The starting design is a 119-residue nanobody modelled against helices and neighbouring loops of a DUF433 domain-containing protein from Alphaproteobacteria. Its CDR1 and CDR2 loops meet an acidic stretch of helix, while CDR3 reaches from there across a more hydrophobic patch. Every structure and binding outcome here is computed, and none is measured.

Target sequence: MLLLKRIVATPGVLGGKPRVDGTRVGVSHILAALAAGDTADEIVEALPWLSHDDIKAALLYGAYSAERPPVQAAE

Starting binder: QVQLQESGGGLVQSGGSLRLSCAASRNISSINWMGWYRQAPGNQRELVASIPSSGSTKYVDSVKGRFTISRDIAENTVYLQMNSLNPEDTAVYYCKGIELENGILSSYWGKGTQVTVSS

Predicted complex (target, then binder):
């Protein structure tokens, strides 16, 4: 749960989509890069202000979102 | 969209050298990360060497001391100097770039260039 605190959503930033706190790097963009075969090491080397914990946080956010949608979305 | 084109591959004897080039279609100073991969038949593609925009190069252990990645911003080109080649270095070598633009990560691959090291 501590890793998920690294992920924020702010109206007006990336359309309110989840992102790594303190950056404009979206969770969906990290997950898409990983799915395309980019490694966590490559991403952190390319974006040195990100940490491996930020990548793990994005992965955890995706896992949480896939398992249980918000209550109002589950109608 | 960035296009990457590799060149410099070929057949070389064991102990020889080759220099691979990866020419980019636009200014490589805006590309956050560039790297060389290789894929031998029946194997997964593996990262060989990388150079982020900071310039802190990294290498896989099997090529340390033999291969050098570098870049020439004026020519929009990244190089892989390969010395002391051995038959286990035989593979298709691919160039890859990673760029961040407005929160979007994009990666780009070249077509690959064959390197064959004879015994």
């Amino acid at each position: 749960m501590l890793l998920l605190k690294r992920i924020v959503a702010t109206p007006g930033v990336l359309g309110g989509k989840p992102r790594v706190d303190g950056t404009r790097v979206g969770v969906s963009h990290i997950l898409a890069a990983l799915a395309a075969g980019d490694t966590a090491d490559e991403i952190v080397e390319a974006l040195p202000w990100l940490s491996h914990d930020d990548i793990k946080a994005a992965l955890l956010y995706g896992a949480y979102s896939a398992e249980r949608p918000p209550v109002q979305a589950a109608e | 969209q960035v296009q990457l084109q590799e060149s410099g591959g070929g057949l070389v004897q064991s102990g020889g050298s080759l220099r691979l080039s990866c020419a980019a279609s636009r200014n490589i100073s805006s590309i956050n990360w560039m790297g060389w991969y290789r894929q031998a038949p029946g194997n997964q593609r593996e990262l060989v060497a990388s150079i982020p925009s900071s310039g802190s190069t990294k290498y896989v252990d099997s090529v340390k001391g033999r291969f050098t990645i570098s870049r020439d911003i004026a020519e929009n080109t990244v190089y892989l100097q390969m010395n002391s080649l051995n038959p286990e270095d035989t593979a298709v070598y691919y160039c890859k770039g990673i760029e961040l633009e407005n929160g979007i990560l994009s990666s780009y691959w070249g077509k690959g260039t064959q390197v064959t090291v004879s015994s």

Residues are numbered sequentially along each chain, without an antibody numbering scheme. Each round changes the parent sequence, meaning the best binder so far, and is judged against it.

## Round 1: Lys58 and Ile104

Binder Lys58, in CDR2, forms a salt bridge with target Glu45, and Ile104, in CDR3, rests against target His29. Is predicted binding gained or reduced with p.Lys58Gly and p.Ile104Thr?

Result: Reduced, so the parent sequence stays. No reliable pose emerges. Losing the charge pair or the hydrophobic contact could be responsible, but the two changes cannot be separated.

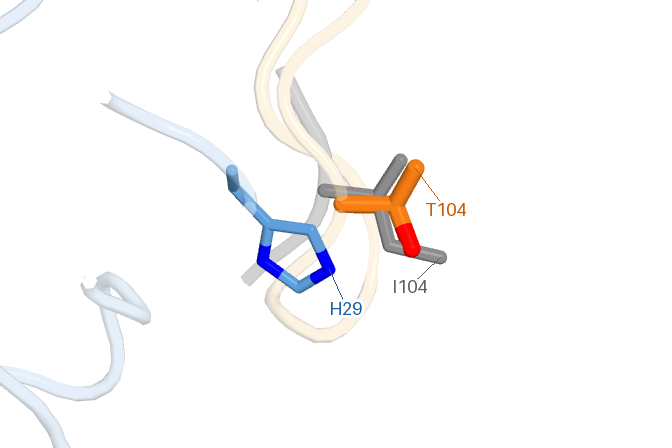
The p.Ile104Thr change beside target His29, with the old side chain gray, the new one orange and the target residue blue. Dashes in these pictures mark polar contacts in a single prediction; some don't hold up in repeat predictions, and the text doesn't count them.

## Round 2: Pro52

Binder Pro52, in CDR2, lies against target Glu45. In your view, does p.Pro52Thr make the modelled binder stick better?

Result: No, predicted binding stays roughly where it was, and proline is retained. Threonine touches the same glutamate, suggesting that either compact side chain can supply this contact.

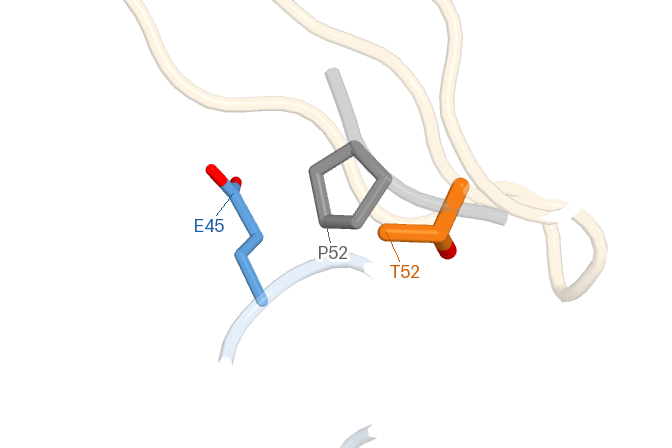
The p.Pro52Thr change beside target Glu45.

## Round 3: Leu100

Binder Leu100, in CDR3, sits on the hydrophobic patch of target Val25, Leu47 and Trp49. How would you characterise the impact of p.Leu100Trp on the bound state?

Result: The bound state is predicted to be stabilised, and Trp100 joins the parent sequence. Tryptophan keeps leucine's partners and also reaches target Arg24 and His29, although binder Ile104 loses touch with His29. The broad indole ring probably helps by covering more of the patch.

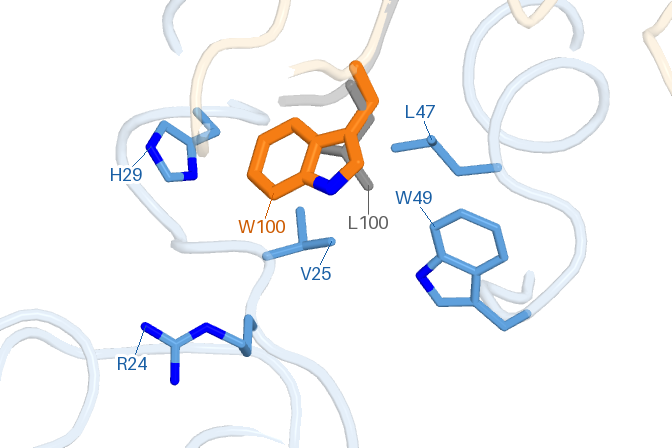
The p.Leu100Trp change among target Arg24, Val25, His29, Leu47 and Trp49.

## Round 4: Trp100

Binder Trp100 now spans the hydrophobic patch and target Arg24 and His29. True or false: p.Trp100Tyr weakens predicted binding.

Result: True, it is predicted to weaken, and tryptophan stays. Tyrosine still meets target Val25, Leu47 and Trp49 but misses Arg24 and His29, so reach seems to matter more than simply having an aromatic ring.

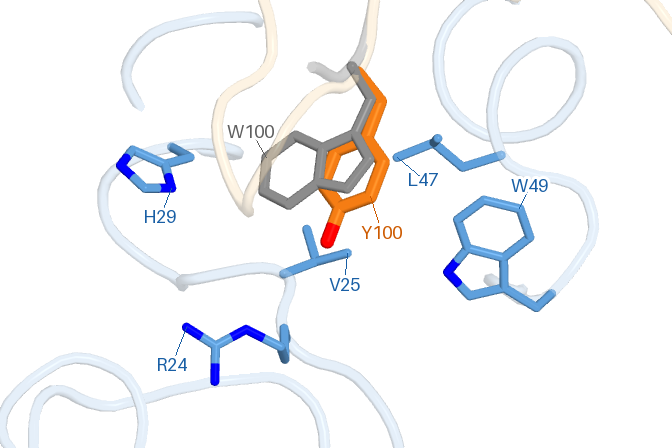
The p.Trp100Tyr change among target Arg24, Val25, His29, Leu47 and Trp49.

## Round 5: Gly103 and Ser107

In the binder's CDR3, the Gly103 backbone hydrogen-bonds to target His29, and Ser107 hydrogen-bonds to target Asp38. Consider p.Gly103Ser with p.Ser107Pro. Do they raise, lower or preserve computed binding?

Result: They lower it in the prediction, and neither is kept. The binder's placement is uncertain. Proline has neither a hydroxyl nor a backbone NH to offer an aspartate, a plausible cost, though the change at 103 may also contribute.

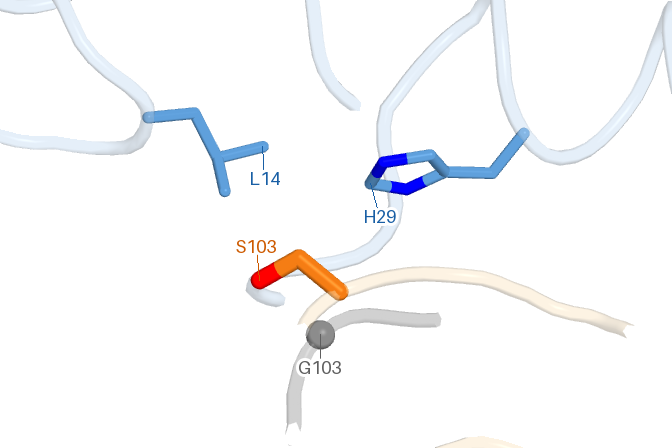
The p.Gly103Ser change near target Leu14 and His29.

## Round 6: Ser107

Here binder Ser107, the hydrogen-bond partner of target Asp38, changes alone. Is predicted binding gained or reduced with p.Ser107Ala?

Result: Greatly reduced, with no trustworthy pose, so serine stays. Alanine is essentially serine without the hydroxyl, which suggests that the bond to Asp38 is an important anchor.

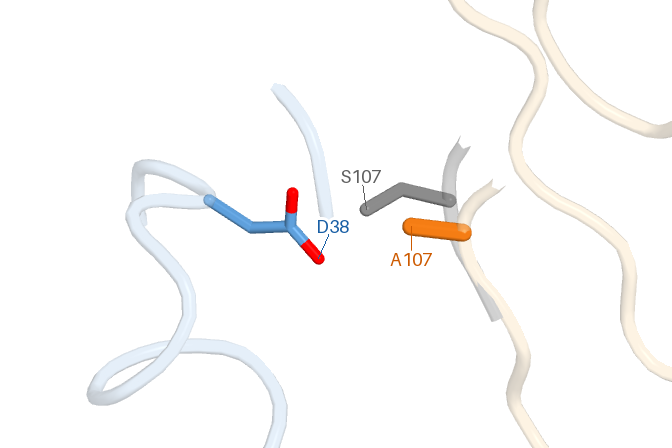
The p.Ser107Ala change beside target Asp38.

## Round 7: Glu99

Binder Glu99, in CDR3, has no consistent contact with the target. Would you expect p.Glu99Leu to make the binder stick better?

Result: Yes, predicted binding improves, and Leu99 is carried forward. Leucine has no lasting target partner either, so contacts do not explain the gain. Removing a negative charge near an acidic surface might help, as might an effect on the loop's shape.

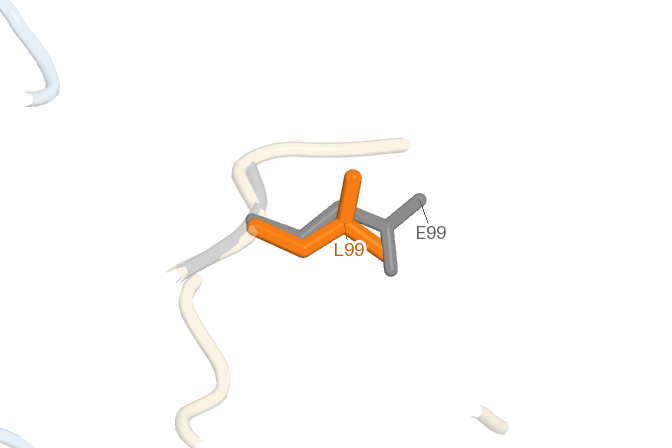
The p.Glu99Leu change, with no target residue near enough to be drawn.

## Round 8: Ile98

Binder Ile98, in CDR3, nestles against target Glu42 and Ala46. What does p.Ile98His do to the bound state?

Result: The modelled bound state is strongly destabilised, and isoleucine remains. There is no dependable pose to inspect, but a flat, polar imidazole may fit poorly where a branched hydrocarbon meets the helix.

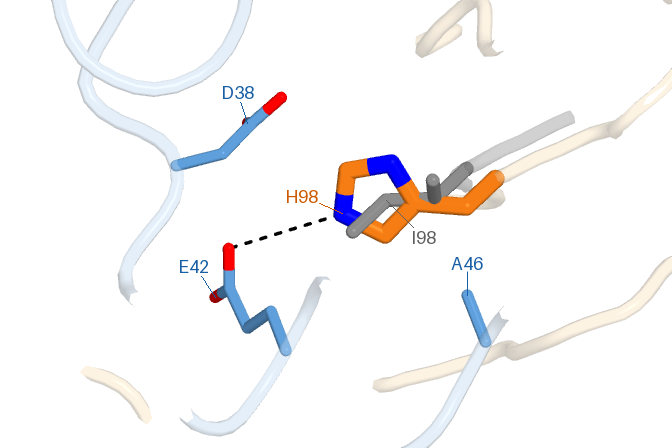
The p.Ile98His change near target Asp38, Glu42 and Ala46.

## Round 9: Ser50 and Gly103

Binder Ser50, in CDR2, hydrogen-bonds to target Glu45, while Gly103 holds target His29 through its backbone. True or false: p.Ser50Tyr with p.Gly103Tyr weakens predicted binding.

Result: True, it is predicted to become much weaker, and both are dropped. The two positions keep their bonds, with Tyr50 also pressing on Glu45 and Tyr103 on target Arg24. Binder Ser53 gains hydrogen bonds to Glu45 and touches target Pro48, while binder Trp33 loses its bond to Glu45. The added contacts do not explain the decline; perhaps accommodating the bulky rings strains the interface.

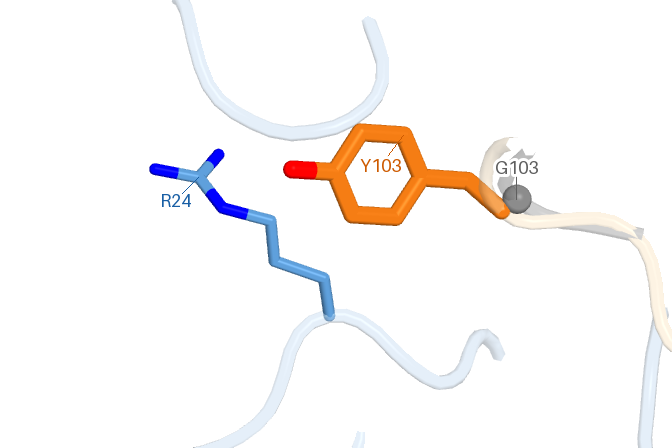
The p.Gly103Tyr change beside target Arg24.

## Round 10: Ser107

Binder Ser107 still hydrogen-bonds to target Asp38. Consider p.Ser107His. Does it raise, lower or preserve predicted binding?

Result: It lowers predicted binding sharply, so serine is kept. Histidine leans on target Ala36 and makes no bond to Asp38. As with alanine, the likely cost is the loss of a small, well-placed hydroxyl.

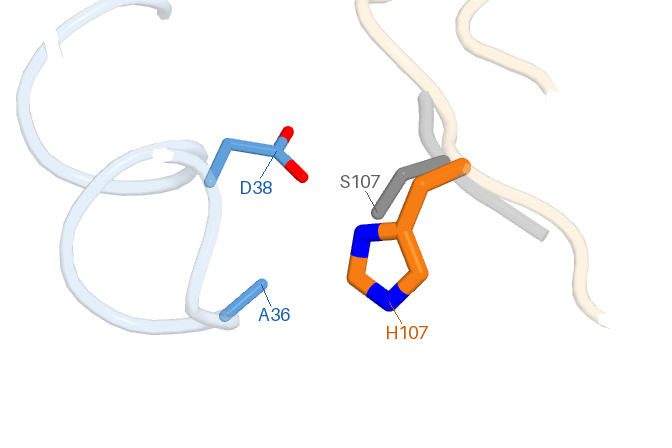
The p.Ser107His change near target Ala36 and Asp38.

## Round 11: Asn32 and Gly103

Binder Asn32, in CDR1, touches target Ala46 and hydrogen-bonds to its backbone, and binder Gly103 bonds to target His29. Is computed binding gained or reduced with p.Asn32Lys and p.Gly103Asn?

Result: Reduced, leaving the parent sequence as it is. Lys32 touches Ala46 without the hydrogen bond, while Asn103 keeps the His29 bond and meets target Leu14. Binder Leu105 picks up target Ile43, and binder Trp100 loses His29. The lost interactions may outweigh the new ones, but neither change can be blamed alone.

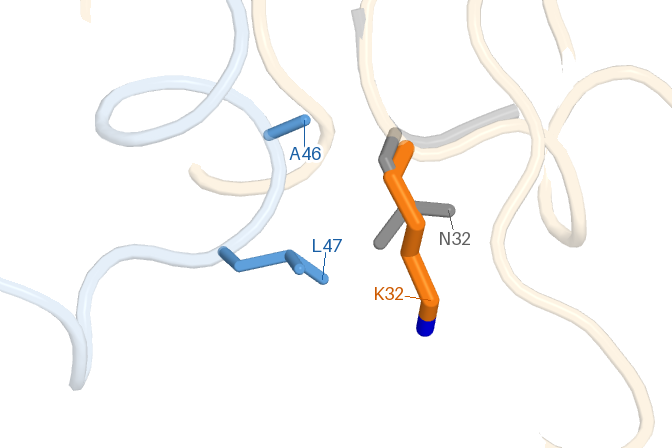
The p.Asn32Lys change near target Ala46 and Leu47.

## Round 12: Trp33 and Gly103

Binder Trp33, in CDR1, covers target Glu42, Glu45 and Ala46 and hydrogen-bonds to Glu45. Binder Gly103 offers only its backbone bond to target His29. In your view, do p.Trp33Tyr and p.Gly103Asp make the modelled binder stick better?

Result: Yes, predicted binding improves greatly, and both enter the parent sequence. Tyr33 covers the same residues without the hydrogen bond. Asp103 keeps the backbone bond, touches target Leu14 and forms a salt bridge with target Arg24, while binder Leu105 gains contact with His29. The new charge pair is an appealing explanation, though this round alone cannot assign the credit.

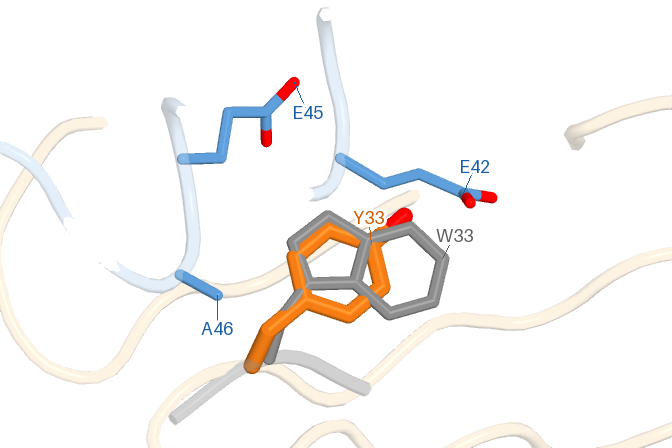
The p.Trp33Tyr change against target Glu42, Glu45 and Ala46.

## Round 13: Ile98 and Leu105

Binder Ile98 contacts target Glu42 and Ala46, and Leu105, also in CDR3, contacts target His29, Ala33 and Leu47. How would you characterise the joint impact of p.Ile98Tyr and p.Leu105Tyr on the bound state?

Result: It is predicted to be severely destabilised, and neither change survives. The binder cannot be placed with confidence. One or both tyrosines may be too bulky for sites that suit aliphatic side chains.

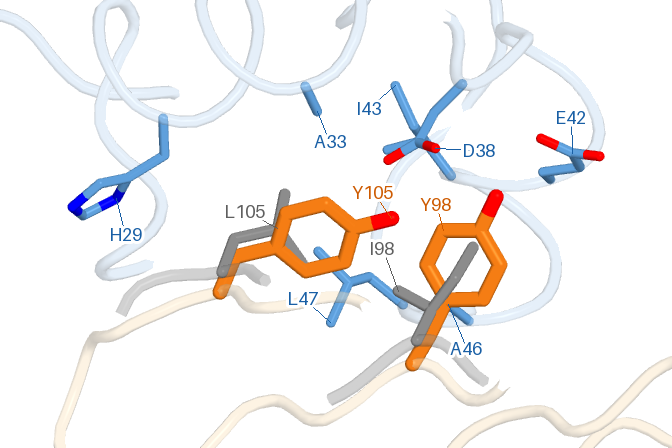
The p.Leu105Tyr and p.Ile98Tyr changes among target His29, Ala33, Asp38, Glu42, Ile43, Ala46 and Leu47.

## Round 14: Tyr33

Binder Tyr33 lies across target Glu42, Glu45 and Ala46. True or false: reverting it with p.Tyr33Trp weakens predicted binding.

Result: False; predicted binding barely shifts, and Tyr33 stays. Tryptophan covers the same residues and restores the Glu45 hydrogen bond without evident benefit. This variant differs from the parent sequence entering round 12 only by Asp103, so that round's gain can now be traced to the aspartate.

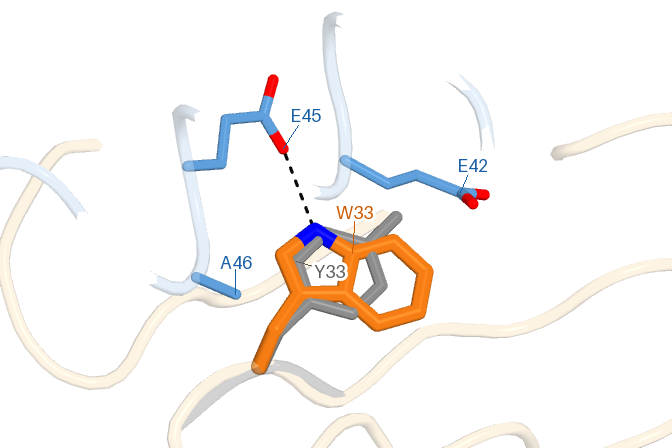
The p.Tyr33Trp change against target Glu42, Glu45 and Ala46.

## Round 15: Asn32

Binder Asn32 rests on target Ala46 and bonds to its backbone. Consider p.Asn32Thr. Does it raise, lower or preserve computed binding?

Result: It lowers computed binding substantially, and asparagine stays. Threonine makes both of the same interactions, so the contacts leave the loss unexplained. Its branching close to the backbone might disfavor the shape CDR1 needs.

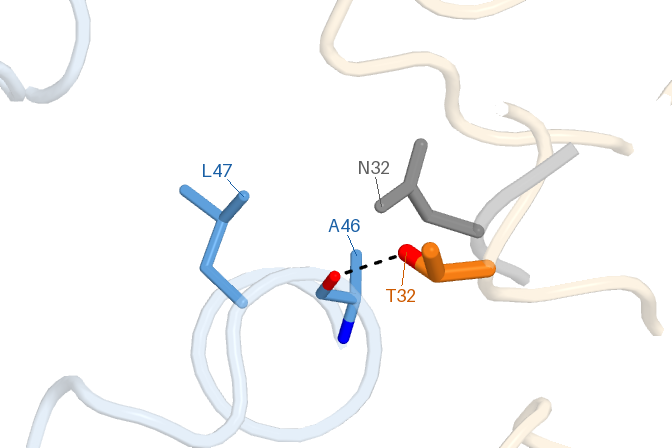
The p.Asn32Thr change near target Ala46 and Leu47.

## Round 16: Trp100

Binder Trp100 contacts target Arg24, Val25, His29, Leu47 and Trp49. Is predicted binding gained or reduced with p.Trp100Phe?

Result: Reduced, so tryptophan is retained. Phenylalanine holds the hydrophobic patch but misses Arg24 and His29, although binder Asp103 now also presses against Arg24. Leucine and tyrosine miss the same residues, supporting the idea that the indole's reach is its advantage.

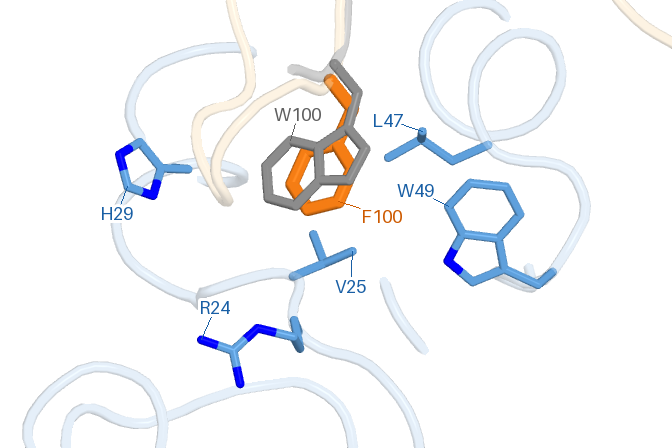
The p.Trp100Phe change among target Arg24, Val25, His29, Leu47 and Trp49.

## What this target wants

The best design carries p.Trp33Tyr, p.Glu99Leu, p.Leu100Trp and p.Gly103Asp. It is predicted to bind far better than the start, with a confidently modelled interface.

Final binder: QVQLQESGGGLVQSGGSLRLSCAASRNISSINYMGWYRQAPGNQRELVASIPSSGSTKYVDSVKGRFTISRDIAENTVYLQMNSLNPEDTAVYYCKGILWENDILSSYWGKGTQVTVSS

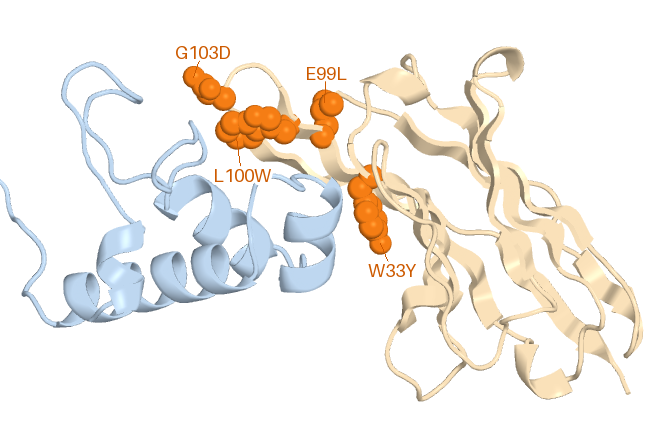
The whole final complex, with the target pale blue, the binder pale orange and the side chains that differ from the start as orange spheres.

The predictions favor matching the target's charges locally. Binder Asp103 pairs with target Arg24, while on the acidic side binder Lys96 pairs with target Asp38 and Glu42, and binder Lys58 with target Glu45. Binder Tyr37 and Ser50 add hydrogen bonds to those glutamates, although neither they nor the lysines are tested individually.

For packing, the predictions favor a binder with a broad tryptophan at 100, aliphatic Ile98 and Leu105, and either tyrosine or tryptophan at 33. Leucine is preferred to glutamate at 99 despite having no steady contact, and position 52 accepts proline or threonine.

They also favor keeping the binder's small polar anchors, Ser107 for target Asp38 and Asn32 for the backbone of target Ala46. The changes to avoid are replacing those anchors, shrinking position 100 and putting a ring at 98. Paired tyrosines at 50 and 103 fare badly too, a reminder that added contacts need not mean stronger predicted binding.